Designing a minibinder against an actinomycete hemerythrin domain-containing protein

A proline set within a helix marked this site on the target, a hemerythrin domain-containing protein from Actinomycetes. Methionine, leucine and threonine lay near it, with aspartates and an N-terminal loop alongside. All structures and binding outcomes here were computed by a model, and none was measured.

Target sequence: MCHYCGCRDMPLIKEFIAEHEAVYNLSGDIRRALESGDIDTARRDLVEIQRQLTEHWAGEEQGLFAVMRDDPDCTDYIDALEAEHREMTTDLSTADLTTPEGRQQVLASLATLWPHIEKEEDGLFPMSLTTLSGEQWTAAIDAWERVHRRPVRR

Starting binder, 84 residues: NEELERLLREFRKILLSIMPPPKDPEIDAKLREAIREQSDIISYILIKIFENDDDEVFEDEEDQEKFEQLKENLKYLKDLLARR

Co-folded model of the target and the binder:
Amino acid sequence: MCHYCGCRDMPLIKEFIAEHEAVYNLSGDIRRALESGDIDTARRDLVEIQRQLTEHWAGEEQGLFAVMRDDPDCTDYIDALEAEHREMTTDLSTADLTTPEGRQQVLASLATLWPHIEKEEDGLFPMSLTTLSGEQWTAAIDAWERVHRRPVRR
Amino acid sequence: NEELERLLREFRKILLSIMPPPKDPEIDAKLREAIREQSDIISYILIKIFENDDDEVFEDEEDQEKFEQLKENLKYLKDLLARR
Repeated sequence: MCHYCGCRDMPLIKEFIAEHEAVYNLSGDIRRALESGDIDTARRDLVEIQRQLTEHWAGEEQGLFAVMRDDPDCTDYIDALEAEHREMTTDLSTADLTTPEGRQQVLASLATLWPHIEKEEDGLFPMSLTTLSGEQWTAAIDAWERVHRRPVRR
Repeated sequence: NEELERLLREFRKILLSIMPPPKDPEIDAKLREAIREQSDIISYILIKIFENDDDEVFEDEEDQEKFEQLKENLKYLKDLLARR
């Protein structure tokens, strides 16, 4: 499947895009499980998406976001993205799927995922191509590798 | 390469003009596709520079074609932005 079409072949960016596809697909699975009343599947997938998002956001925040904060044109943009990470973390971890309100809380939070991904893929990632030095790319890659405990794909 | 740096600065200006702090900025589909296309071309060029010394990257025909595509897509992006 060519879910990397329109891709940036940059090693680190390539990993973030793959991570985005995985969490977005999982978010669709959660929505379908909740819509069909399959709370057990939704609960398992909710645990898994939180695990994936925690690792993904740590890789972004400790690396690419950290090096891009040196650019004052990006600081507010990055602050807003990180605030969205925290909002989703709270909404997903505190939802009670046994109640209609908790199920709606998850659905509302997950509905913000795609717009969030678009801000990164169509905004921040293109910005990184215009501004980061090779040293900054290396630092961002090293941080991602520390978080994920594996090398970026070349 | 001074012209590459100028083209990147112009692309950056476009991004900043349509990408306010992450509040849901409005980007139409053609503009988003054009940004993705430009990012792919830039990525190709940057990978070549990182793999080689930068002065000789733009001498073969494929690299020159990519560089011309970068210029043409920047012009297209400016035209899209002007029609918004």

The binder presented two helices. Helix 1 lay against the target's Pro126, Met127 and Thr130 and reached Asp71, Asp73 and Tyr77. Helix 2 ran from the target's Asp122 past Leu129 and the N-terminal loop. Each candidate was built on the best design so far and compared with it.

1. Once R12K was introduced in helix 1, the predicted interaction strengthened. Like the arginine, the binder's Lys12 formed salt bridges with the target's Asp71 and Asp73 and packed against Met127 and Thr130. Both side chains offer a positive tip on a hydrocarbon stem, and the contacts did not explain the preference. Lys12 was kept.

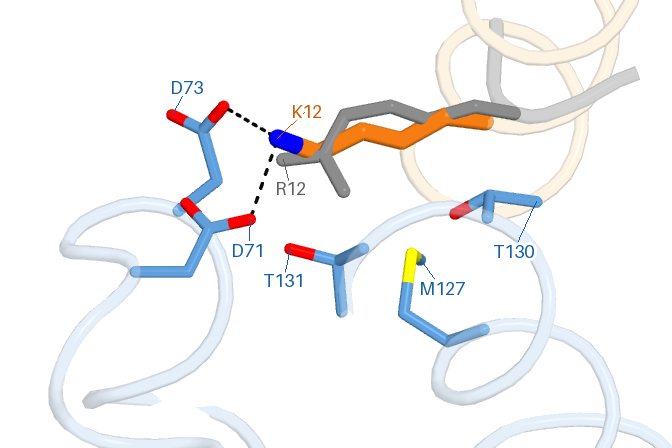
R12K near the target's Asp71, Asp73, Met127 and Thr130, with the old side chain gray, the new one orange and target residues blue. These views use one predicted model apiece and draw its polar contacts as dashes; the text goes by what most predictions agree on, which may be fewer bonds.

2. There was reason to expect that L15R/E37N made binding much weaker. The model could no longer place the binder reliably. The binder's Leu15 had rested on the target's Pro126 and Met127, whereas Glu37 had no steady contact. Forcing a charge onto that nonpolar patch was the likelier cause, though it was not tested alone.

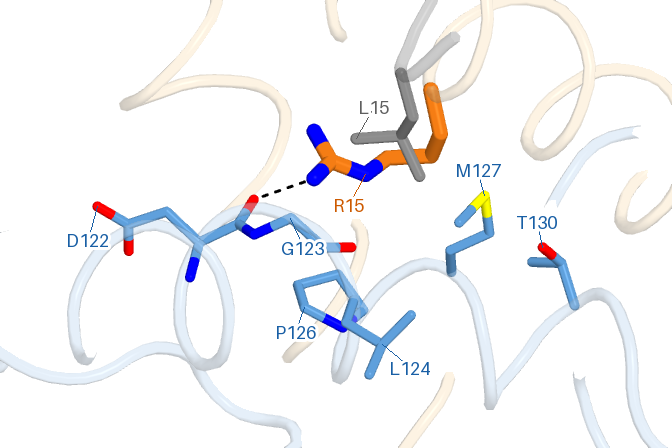
L15R beside the target's Pro126 and Met127.

3. With L16F/F50L, predicted affinity worsened. The binder's Phe16 kept the leucine's contacts with the target's Asp73 and Met127 and added Cys74, but Lys12 lost its packing on Met127. In helix 2, Phe50 had leaned on the target's Trp137, while Leu50 only grazed Met10. Crowding in helix 1 or the lost aromatic pairing could have been responsible.

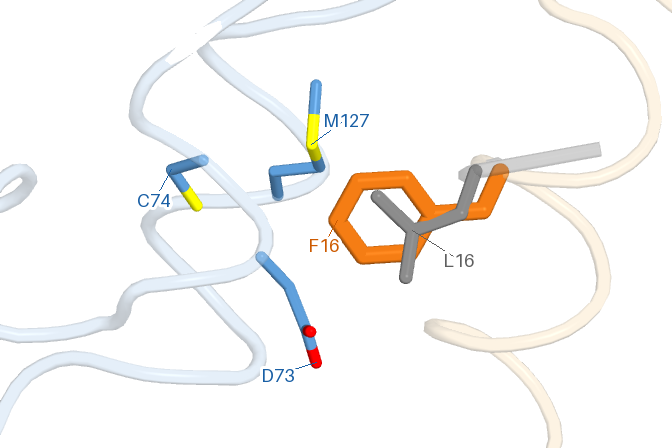
L16F with the target's Asp73, Cys74 and Met127.

4. Once L16I/M19I/E37P/L46V was introduced, the modelled interaction weakened sharply, leaving no dependable pose. The binder's Leu16 had covered the target's Asp73 and Met127, Met19 had met Tyr77, and Leu46 had met Leu129. All three became β-branched residues, which suit helices less well, while Pro37 may have distorted helix 2. The causes could not be separated.

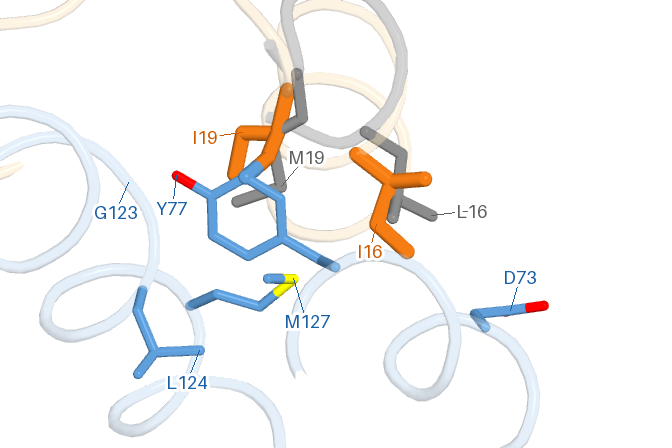
M19I and L16I near the target's Asp73, Tyr77 and Met127.

5. K12R/D40N was expected to make binding weaker. The binder's Arg12 made the same contacts as lysine. In helix 2, Asp40 had packed on the target's Gly6, and Asn40 added hydrogen bonds to the backbone of Tyr4, Gly6 and Cys7. These did not rescue a candidate that also undid the earlier favorable substitution, so the asparagine's own effect remained uncertain.

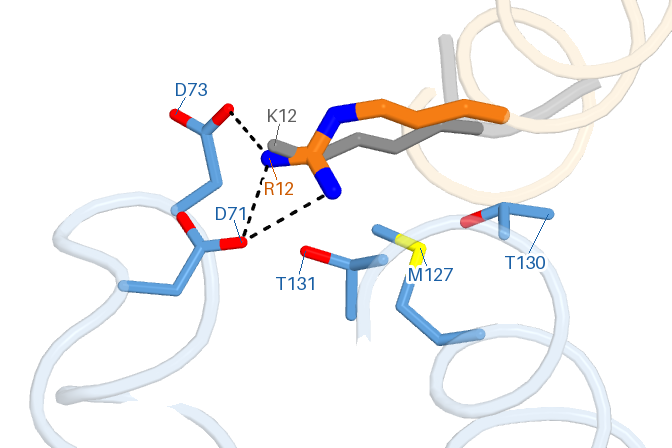
K12R among the target's Asp71, Asp73, Met127 and Thr130.

6. Next came R32I/I41L in helix 2, and predicted affinity improved. The binder's Arg32 had formed salt bridges with the target's Glu118 and Asp122, whereas Ile32 just brushed Asp122. Position 41 had no steady target contact either way. The binder's Asp40 gained a salt bridge with the target's Arg8, though it also approached the like-charged Asp9. The lost bridges may have been worth little, as is common where water competes. Both substitutions were kept.

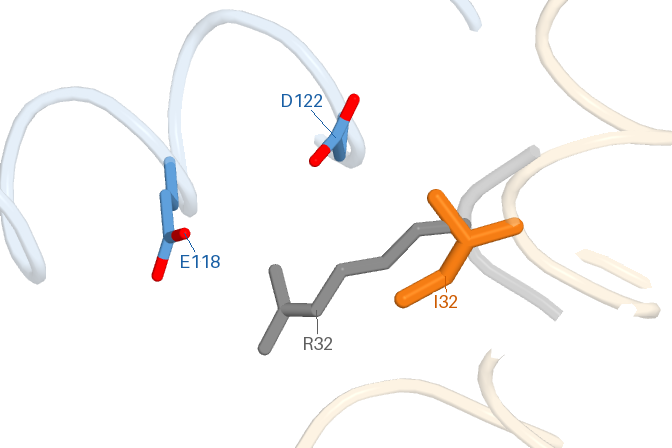
R32I beside the target's Glu118 and Asp122.

7. Once F11Y/D40P was introduced, the predicted interaction weakened greatly. The binder's Phe11 had packed on the target's Pro126 and Thr130, but Tyr11 retained only Thr130. Pro40 still touched the target's Gly6, yet lost the aspartate's backbone hydrogen bond to it and the salt bridge with Arg8. Proline lacks a backbone NH and disrupts helices, a plausible cause, although the tyrosine's hydroxyl may also have fitted poorly.

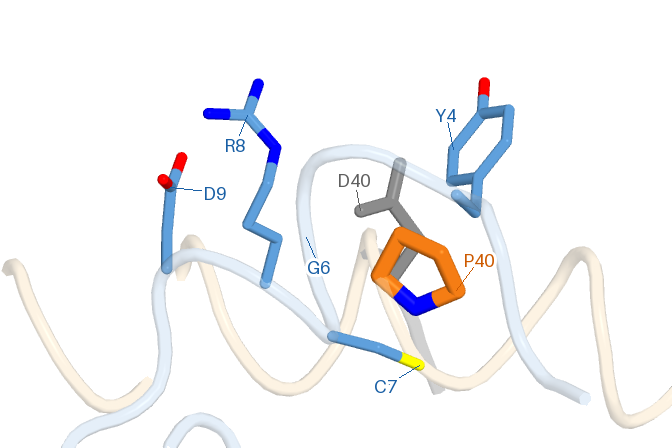
D40P against the target's loop at Gly6, Arg8 and Asp9.

8. There was reason to expect much weaker binding from K12W/I42W. No reliable pose emerged. Tryptophan could not replace the salt bridges from the binder's Lys12 to the target's Asp71 and Asp73, and it may have been too bulky where Ile42 had met the target's Leu129.

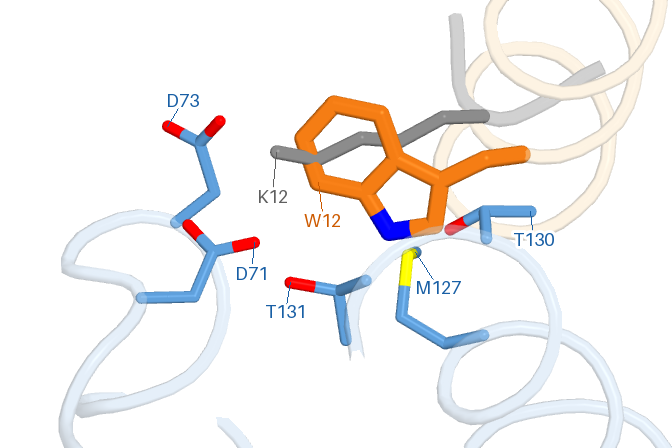
K12W, laid onto the earlier design's pose, near the target's Asp71, Asp73 and Met127.

9. With L8F/L15V/L16M/F50I, predicted affinity fell steeply, and the binder's placement became uncertain. Its Leu8 had skimmed the target's Leu129 and Thr130, Leu15 and Leu16 had shared Met127, and Phe50 had met Trp137. Every replacement was nonpolar, suggesting that shape mattered as well as hydrophobicity, but no single substitution could be blamed.

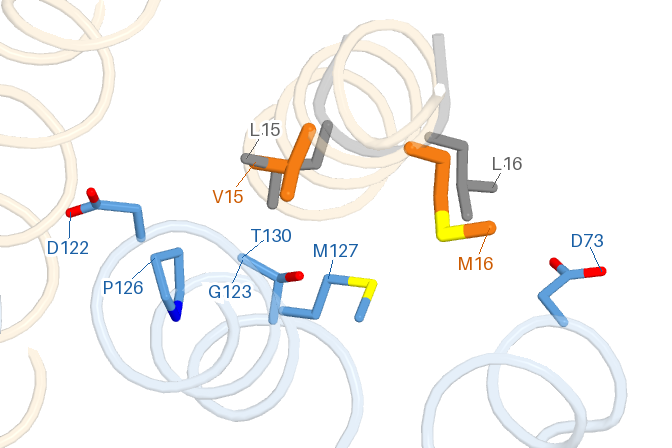
L15V and L16M near the target's Asp73, Pro126 and Met127.

10. Once R36K/I47F was introduced in helix 2, the modelled interaction weakened markedly, with no trustworthy pose. The binder's Arg36 had packed on the target's Tyr4 and paired with Asp122, while Ile47 had lain against Asp9 and Met10. Lysine kept the charge but lacked arginine's reach and flat guanidinium group; alternatively, phenylalanine may have crowded the loop.

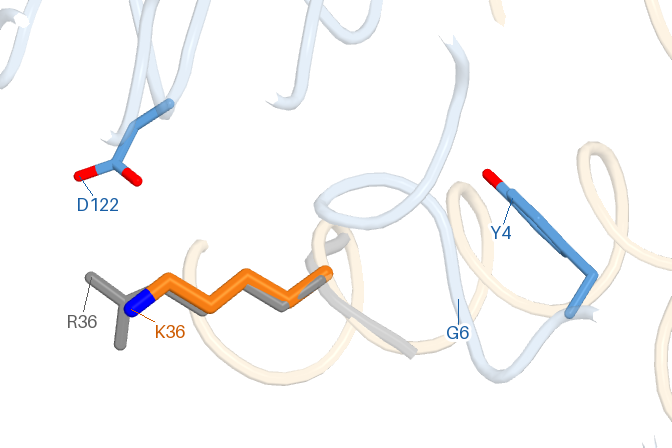
R36K with the target's Tyr4, Gly6 and Asp122.

11. I42L/L46P was expected to make binding far weaker. The binder's Leu42 still met the target's Leu129, as isoleucine had, but Pro46 lost the leucine's hold on Met10 and Leu129. Contacts shifted further along helix 2, where Arg36 left the target's Tyr4 and Asp40 lost its backbone bond to Gly6. This pattern was consistent with proline distorting the helix.

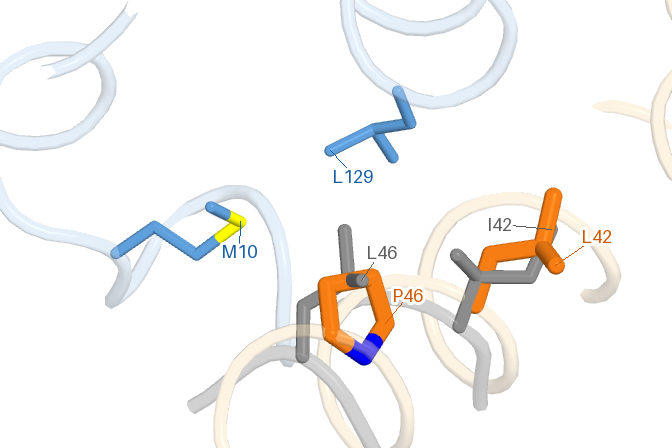
L46P and I42L by the target's Met10 and Leu129.

12. With P20A/E37F/D40G/D53P, predicted affinity improved. The binder's Phe37 packed on the target's Tyr4, where glutamate had made no steady contact. Gly40 preserved the backbone hydrogen bond with the target's Gly6, shedding both the salt bridge to Arg8 and the unfavorable proximity to Asp9. Loop positions 20 and 53 stayed off the target. Aromatic packing or a closer fit to the target's loop may have helped, and all four substitutions were carried forward.

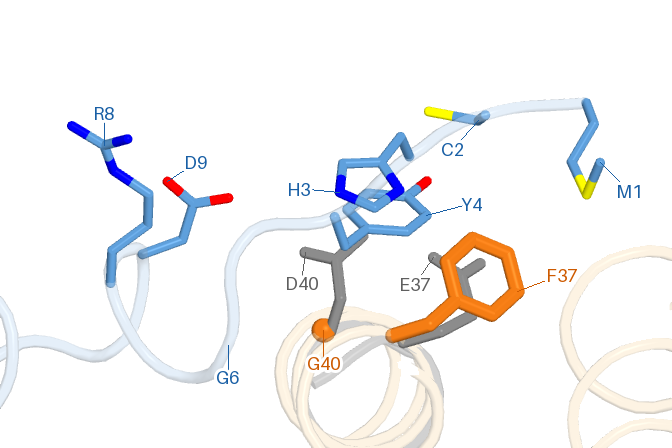
D40G and E37F beside the target's Tyr4, Gly6, Arg8 and Asp9.

13. Once F11R/L46V was introduced, the predicted interaction weakened severely. The binder's Arg11 hydrogen-bonded to the target's Thr130 and the backbone of Pro126, but gave up the phenylalanine's packing on that proline. The shorter Val46 touched the target's Met10 instead of Leu129, and the binder's Ser43 and Ile47 lost contacts with the N-terminal loop. The new polar bonds apparently did not repay the disturbed packing.

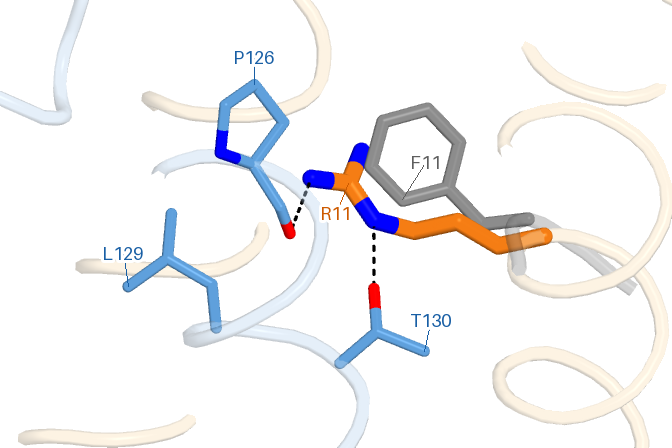
F11R near the target's Pro126, Leu129 and Thr130.

14. There was reason to expect that L15I/I49L left binding about the same. The binder's Ile15 retained the leucine's contacts with the target's Pro126 and Met127 and added Gly123, while position 49 stayed away from the target. The patch seemed to accept either isomer.

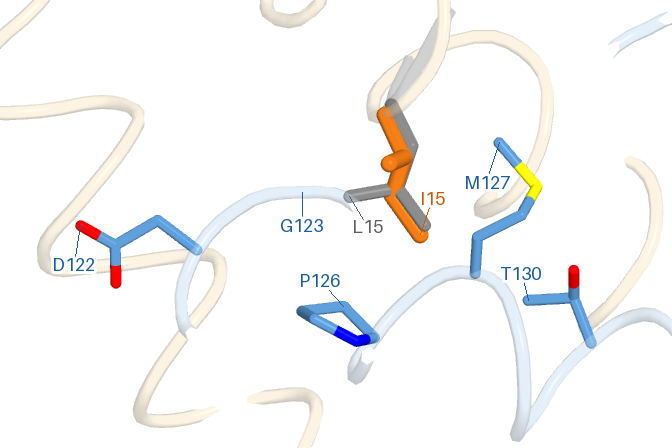
L15I against the target's Gly123, Pro126 and Met127.

15. With P22K, predicted affinity was essentially maintained. Neither proline nor lysine in this binder loop made steady contact with the target, which probably explained the indifference. The best design so far retained Pro22.

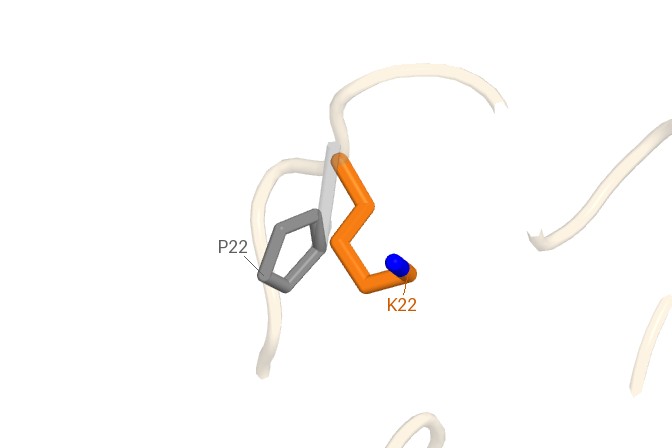
P22K, with no target residue close enough to be drawn.

16. Once L15I/S17A was introduced, the predicted interaction strengthened. The binder's Ile15 again added the target's Gly123 to Pro126 and Met127, although Phe11 lost contact with Pro126. Position 17 had no steady target contact before or after. Since L15I had brought no gain alongside I49L, alanine's greater helix propensity may have contributed, but S17A was never tested alone. Both were kept.

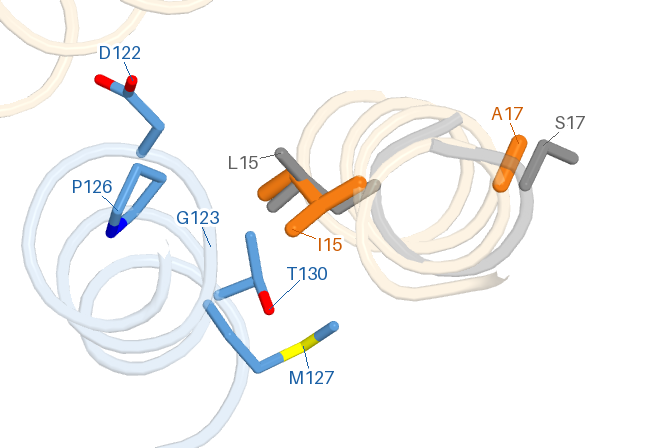
L15I and S17A, with the target's Gly123, Pro126 and Met127.

Candidate 16 was the best overall, with a confidently modelled interface and much better predicted binding than the start. It carried R12K/L15I/S17A/P20A/R32I/E37F/D40G/I41L/D53P.

Final binder: NEELERLLREFKKIILAIMAPPKDPEIDAKLIEAIRFQSGLISYILIKIFENPDDEVFEDEEDQEKFEQLKENLKYLKDLLARR

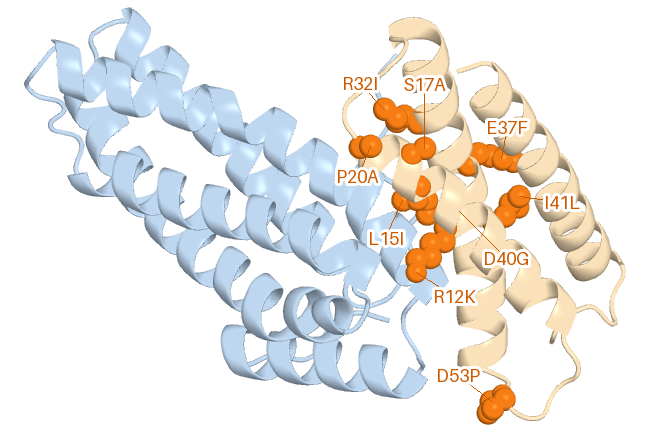
The final complex, with the target pale blue, the binder pale orange and side chains that differ from the start as orange spheres.

On helix 1, the predictions favored nonpolar side chains over the target's Gly123, Pro126, Met127 and Thr130: Phe11, isoleucine or leucine at 15, Leu16, and Met19, which also reached Tyr77. They favored a positive charge at binder position 12 facing the target's Asp71 and Asp73, with lysine ahead of arginine.

On helix 2, the favored design kept Arg36 opposite the target's Asp122 and medium-sized aliphatic residues elsewhere: Ile35 on Pro126, Ile42 and Leu46 on Leu129, and Ile47 on Asp9 and Met10. Small residues, Ser39, Gly40 and Ser43, lay along the target's N-terminal loop, and position 32 needed no charge. The binder's Phe37 and Phe50 remained, but their earlier aromatic contacts did not appear in the final interface.

The predictions disfavored candidates with proline inside helix 2, arginine at 11 or 15, tryptophan at 12 and 42, or valine in place of interface leucines. Each of these came with other substitutions, so the individual warnings remained inferences.